Student: How does a small binder hold a surface where leucines lie among charged side chains and exposed backbone? Our target is a DUF722 domain-containing protein.

Target sequence: MKKSNFKYIEDLIRKHRYIEQIINKRVNELMAPYREDVDQNIGGSSGGFISNTTEKMALIVSEDLQLKHIKAVDSILTKIIDNLPEEHRKIIELRYWSKRRNITWAWVSMHSCYSERACYKIRDKVVMDIYDQMIEKGLIVQF

Starting minibinder: SNALFAAGGGFSEENRRQYMELRRDFLQRLRELRASGQASPEAIRALVQQYNRDIDDWVEAIVQ

Modelled complex:
Amino acid sequence: MKKSNFKYIEDLIRKHRYIEQIINKRVNELMAPYREDVDQNIGGSSGGFISNTTEKMALIVSEDLQLKHIKAVDSILTKIIDNLPEEHRKIIELRYWSKRRNITWAWVSMHSCYSERACYKIRDKVVMDIYDQMIEKGLIVQF
Amino acid sequence: SNALFAAGGGFSEENRRQYMELRRDFLQRLRELRASGQASPEAIRALVQQYNRDIDDWVEAIVQ
Repeated sequence: MKKSNFKYIEDLIRKHRYIEQIINKRVNELMAPYREDVDQNIGGSSGGFISNTTEKMALIVSEDLQLKHIKAVDSILTKIIDNLPEEHRKIIELRYWSKRRNITWAWVSMHSCYSERACYKIRDKVVMDIYDQMIEKGLIVQF
Repeated sequence: SNALFAAGGGFSEENRRQYMELRRDFLQRLRELRASGQASPEAIRALVQQYNRDIDDWVEAIVQ
């Protein structure tokens, strides 16, 4: 696995904790131009407001491949992380989702039942499993 | 950078082809609905909702 793909998957793991916020932000970005238009058009008859603008807003959200990709990849992450042994999942939690800054694998080792070397092996396995699933399912584009 | 990884993290060509087929089928059905004279707001909404379900089913099939 290339170093860039490894770092990308680590970034996905970091963002997994905040995935709903990321999804909501994308939806709001997609809706913002049409929301302004809809507010300006409210003065007409009710029959006139069931219009192409409403249809377009629904289509834009439905067709947004970036949003669908985010959800698909997060589904893979959820499956793999939820199936980890509890002690392995703790390693991921300590490294990627701690509120502390500058978390090192040495610090993770100190707060777990694993040597630093074992922590690296657990990380590498999780990242590789995610990568293998993403490749198999066509969710990562090779360069 | 995250921009580079976002470009590399997209759907494969085959997945995009499948999506484009769903989109093509939806647009064809929408065109037929409008040509029929039965394109009420309720009918259009139902067609969009079915398209959204088809896209969700497509994503589920990918990740299963």

Tutor: It has to cover the hydrophobic patches while leaving polar groups with partners or water. Every structure and binding outcome here is a computational estimate, and none has been measured.

Student: What is the first binder substitution, Ile62Tyr, likely to do to binding?

Tutor: Likely diminish it greatly. Ile62, in the binder's third helix, rests against target Lys137 and Leu139. The tyrosine variant has no reliable bound structure, so it is only an inference that the ring fits badly.

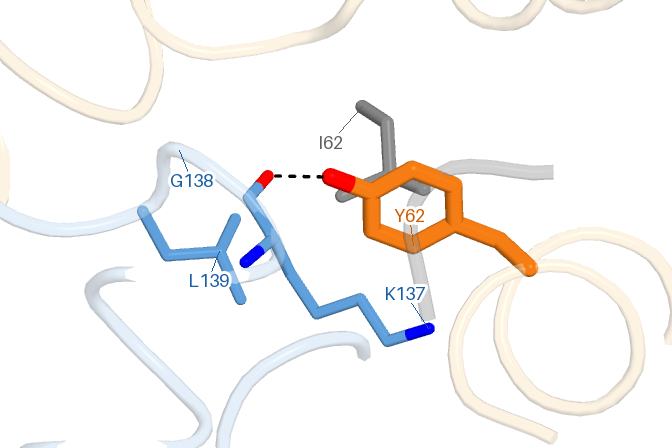
Ile62Tyr, with the old side chain gray, the new one orange, and target Lys137, Gly138 and Leu139 blue. Dashes in these pictures mark polar contacts in a single prediction; a bond that most other predictions lack is treated as absent in the text.

Student: Does Val63Trp weaken or strengthen the grip?

Tutor: It sharply weakens the predicted grip. Val63, at the end of that helix, nestles against target Ala72, Ser75 and Ile76, and its backbone hydrogen-bonds to Lys79. With tryptophan, the binder cannot be placed with confidence, perhaps because the space suits something small.

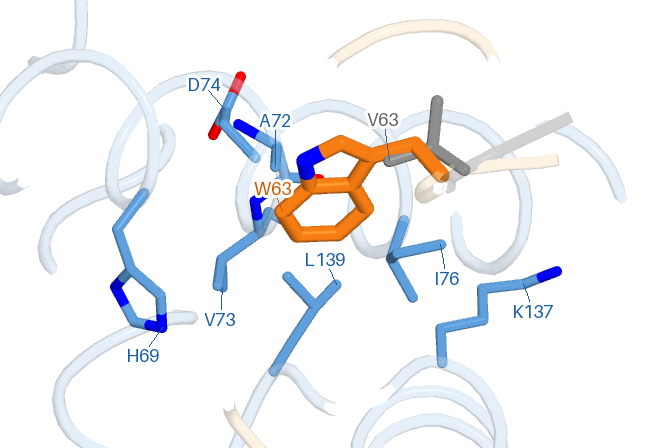
Val63Trp laid onto the earlier pose, near target Ala72, Ile76 and Leu139.

Student: Is Phe11Gln expected to increase affinity?

Tutor: No, a large decrease is expected. From the loop after the first helix, Phe11 reaches target Leu65, Lys68, His69 and Leu139. The variant's position is uncertain, but a polar amide is probably a poor replacement for that broad hydrophobic ring.

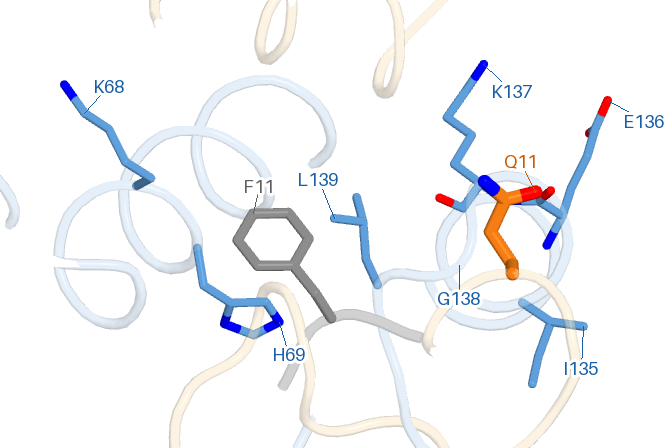
Phe11Gln laid onto the earlier pose, near target Lys68, His69 and Leu139.

Student: What is Ser12His likely to do?

Tutor: Likely diminish binding. Either loop residue touches target Gly138 and shares a backbone hydrogen bond with it. Elsewhere, binder Tyr51 gains a hydrogen bond to target Glu63, but the third helix loses packing against target Ser62, Ala72 and Ser75. The cost may therefore be indirect.

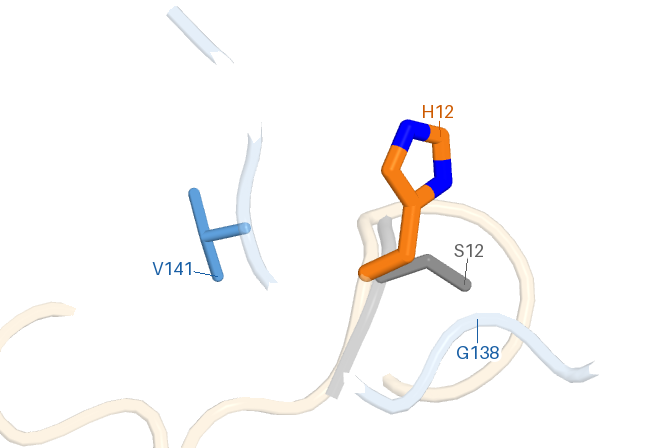
Ser12His beside target Gly138 and Val141.

Student: Does Asn15Pro loosen or tighten the hold?

Tutor: It loosens the modelled hold. Asn15, in the second helix, hydrogen-bonds to the backbone of target Lys137 and Gly138. Proline merely leans on Gly138 and cannot donate a hydrogen bond. New contacts from binder Leu4 and Ser12 apparently fail to compensate.

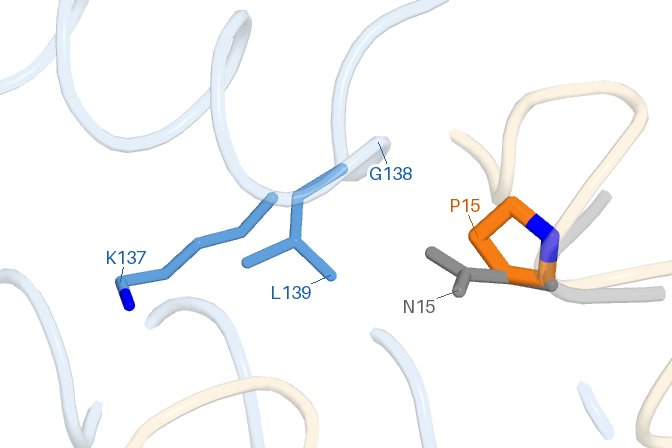
Asn15Pro beside target Lys137, Gly138 and Leu139.

Student: Should we expect higher affinity from Ile62Leu?

Tutor: No, lower affinity is expected. Leucine only grazes target Lys137 and loses Leu139, although binder Leu4 gains contacts elsewhere. Together with the tyrosine result, this suggests that isoleucine's shape matters, since leucine has the same size but branches differently.

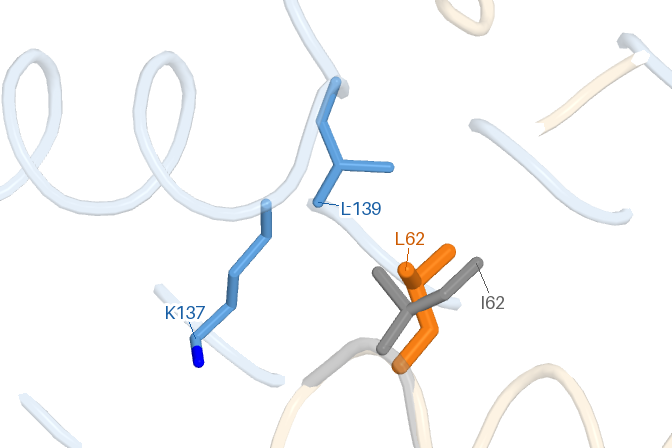
Ile62Leu beside target Lys137 and Leu139.

Student: How is Tyr51His likely to affect binding?

Tutor: It likely enhances it, and this variant becomes the current lead. Tyr51, in the third helix, lies against target Leu59 and Glu63, whereas histidine hydrogen-bonds to Glu63. The smaller polar ring may be better placed to meet that carboxylate. Binder Leu4, Phe5 and Asn52 also gain packing, which could contribute.

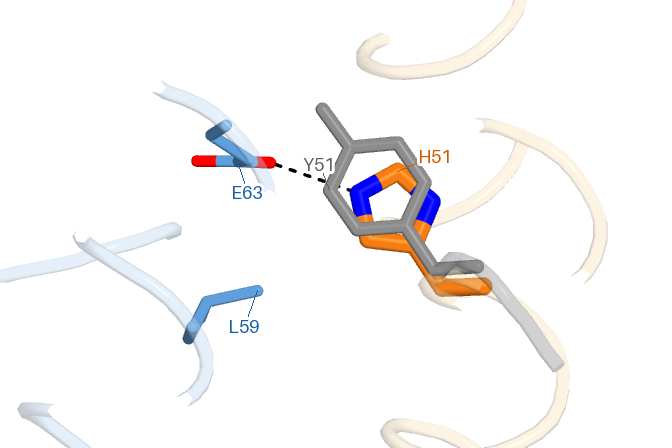
Tyr51His beside target Leu59 and Glu63.

Student: With His51 carried forward, does Arg23Glu weaken or strengthen the grip?

Tutor: It is predicted to weaken it greatly. Arg23, in the second helix, forms a salt bridge with target Glu63. Glutamate still touches that residue but puts two negative charges together. Repulsion plausibly replaces attraction, outweighing a new hydrogen bond from binder Arg34 to the backbone of target Phe49.

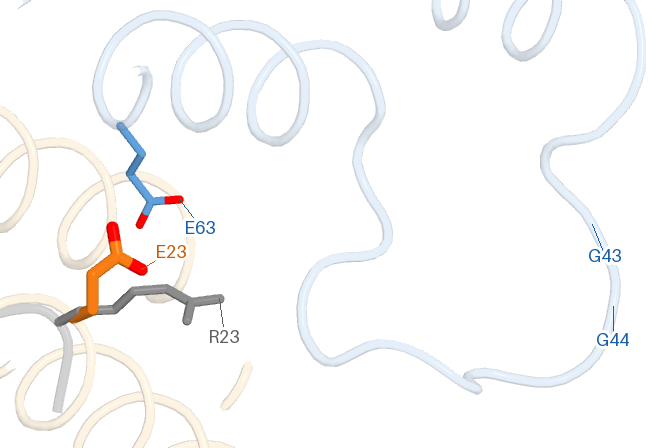
Arg23Glu with target Gly43, Gly44 and Glu63.

Student: Is Ile55Phe expected to raise affinity?

Tutor: No, a decrease is expected. Both side chains reach from the third helix to target Glu63 and Lys68, and binder His51 even gains contact with target Leu59. The contacts do not explain this loss.

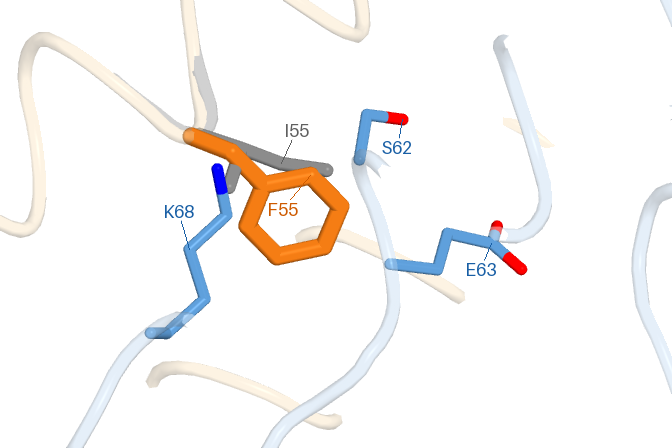
Ile55Phe beside target Ser62, Glu63 and Lys68.

Student: What is Ala7Val likely to do to binding?

Tutor: Likely nothing, so alanine stays. Ala7, in the first helix, has no stable contact in the current lead, and valine just brushes target Tyr8, probably burying too little surface to matter. Binder Phe5 meanwhile loses target Leu12.

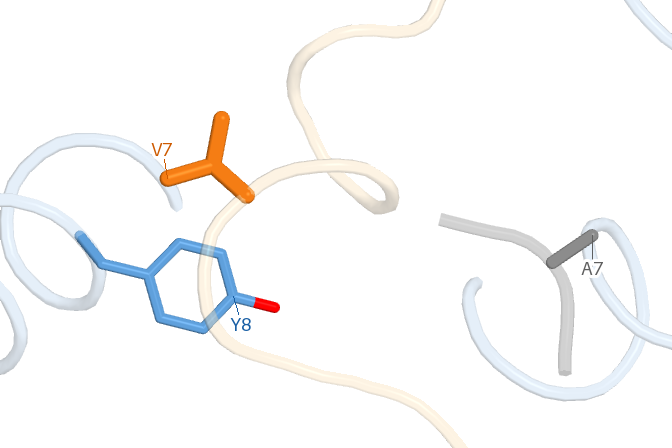
Ala7Val near target Tyr8, with the old binder laid onto the new pose.

Student: Does Ala3Glu loosen or tighten the grip?

Tutor: Neither, the computed grip is essentially unchanged, and the substitution is not kept. Neither residue steadily touches the target from this first-helix position, so the added charge has no evident partner. Binder Leu4 and Phe5 lose contacts at little apparent cost.

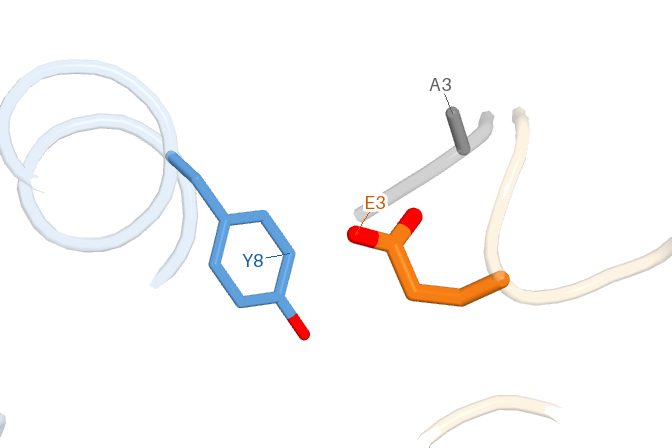
Ala3Glu with target Tyr8, the old binder laid onto the new pose.

Student: Is an increase in affinity expected from Phe5Leu?

Tutor: No, little change is expected, and the current lead stands. Phe5 touches target Leu12, Ile22 and Ile70, while leucine finds no lasting contact. That packing from the first helix seems to contribute little.

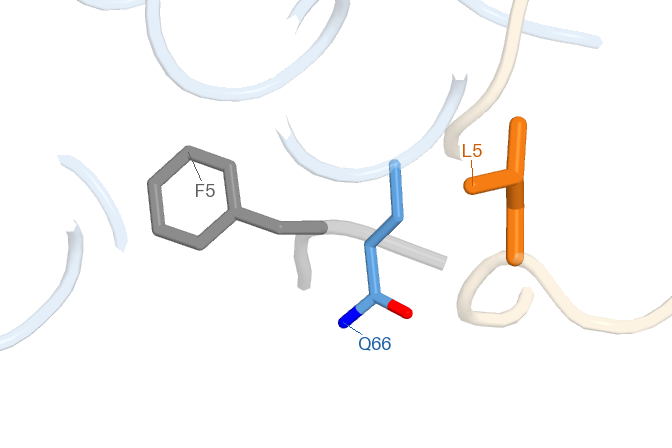
Phe5Leu near target Gln66, with the old binder laid onto the new pose.

Student: What is the likely effect of Asn52Ile?

Tutor: Likely enhanced binding, and this step gives us a new current lead. Asn52, in the third helix, touches and hydrogen-bonds to target Ser62. Isoleucine gives up the bond but packs against both Ala58 and Ser62 of the target. Covering these small residues may be worth more than a hydrogen bond that water can also supply. The gain comes despite lost contacts from binder Leu4 and Phe5.

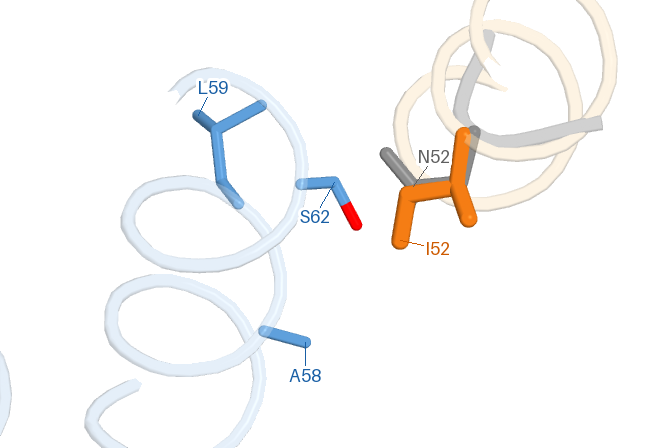
Asn52Ile beside target Ala58, Leu59 and Ser62.

Student: With His51 and Ile52 in place, does Phe11Arg weaken or strengthen the hold?

Tutor: It weakens the predicted hold. Arginine leaves the ring's site among target Leu65, Lys68, His69 and Leu139 for Lys137 and Gly138. The binder shifts, and its Gly10, Ser12 and Asn15 lose hydrogen bonds. As with glutamine, a polar side chain seems unable to anchor this loop.

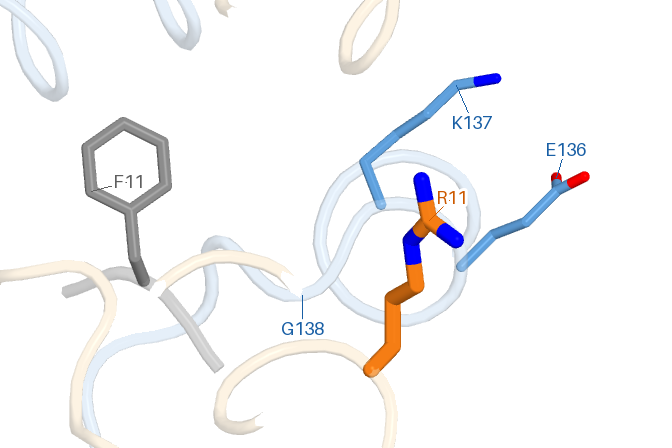
Phe11Arg near target Glu136, Lys137 and Gly138, with the old binder laid onto the new pose.

Student: Is Phe5Ala expected to improve affinity?

Tutor: No, about the same affinity is expected, so phenylalanine stays. In the current lead, Phe5 lies against target Tyr8 and Asp11, while alanine has no steady partner. The ring's changing neighbors and its tolerance of both replacements suggest a loosely held region.

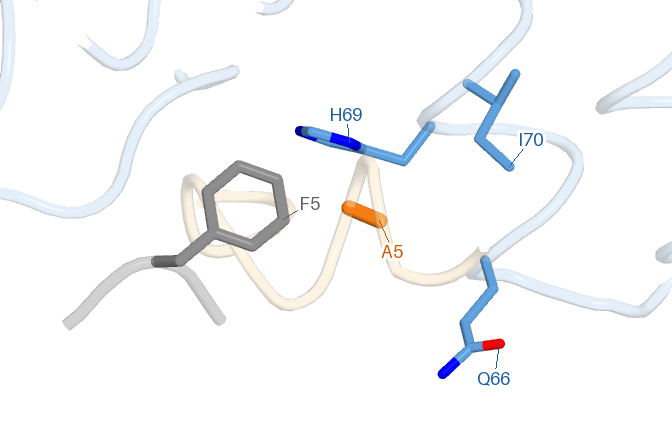
Phe5Ala with target Gln66, His69 and Ile70, the old binder laid onto the new pose.

Student: What is Gly8Arg likely to do?

Tutor: Likely nothing, and it is not carried forward. Gly8, in the first helix, skims target Tyr8, Leu139, Ile140 and Val141. Arginine makes a backbone-to-backbone hydrogen bond with Val141, which does not use its charge, while binder Val63 loses contact with target Ile76.

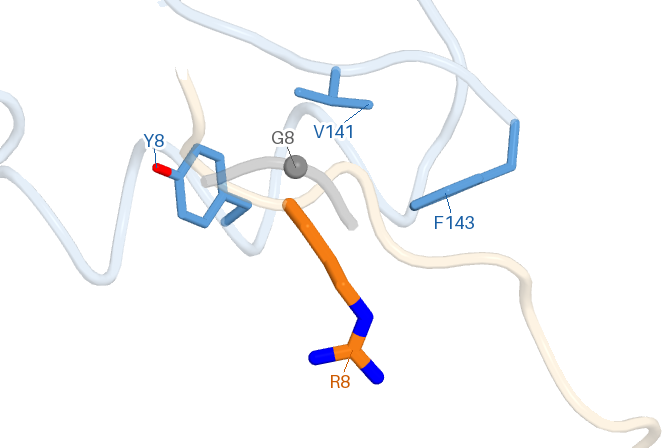
Gly8Arg with target Tyr8, Val141 and Phe143.

Student: Which design comes out best overall?

Tutor: The one with Tyr51His + Asn52Ile, which is predicted to bind far better than the start and has a confidently modelled interface.

Final sequence: SNALFAAGGGFSEENRRQYMELRRDFLQRLRELRASGQASPEAIRALVQQHIRDIDDWVEAIVQ

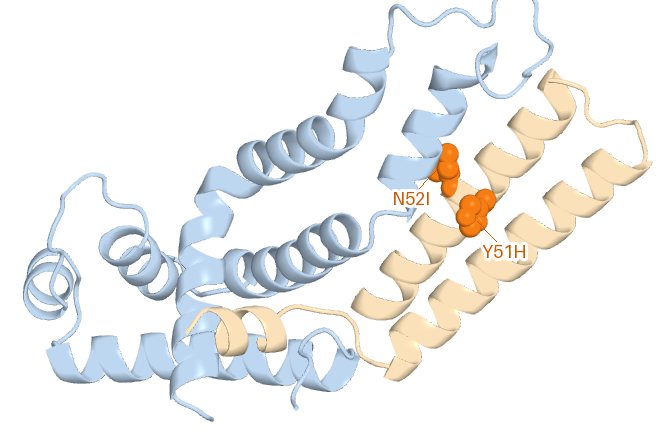
The final complex, with the target pale blue, the binder pale orange and the Tyr51His + Asn52Ile side chains as orange spheres.

Student: So what does this target want from a binder?

Tutor: The predictions favor hydrophobic side chains of the right shape. Binder Phe11 supplies a ring between target Leu65 and Leu139, and the third helix supplies compact, branched residues: Ile52 against target Ala58 and Ser62, followed by Ile55, Ile62 and Val63. They also favor specific polar partners, with binder Arg23 and His51 meeting target Glu63, and binder Asn15 bonding to the target backbone at Lys137 and Gly138.

On the binder, they argue against aromatic rings at 55, 62 and 63, leucine at 62, polar replacements at 11, histidine at 12, proline at 15 and negative charge at 23. The first-helix substitutions make little difference, so the predicted grip appears to rest mainly on the loop and the two helices that follow it.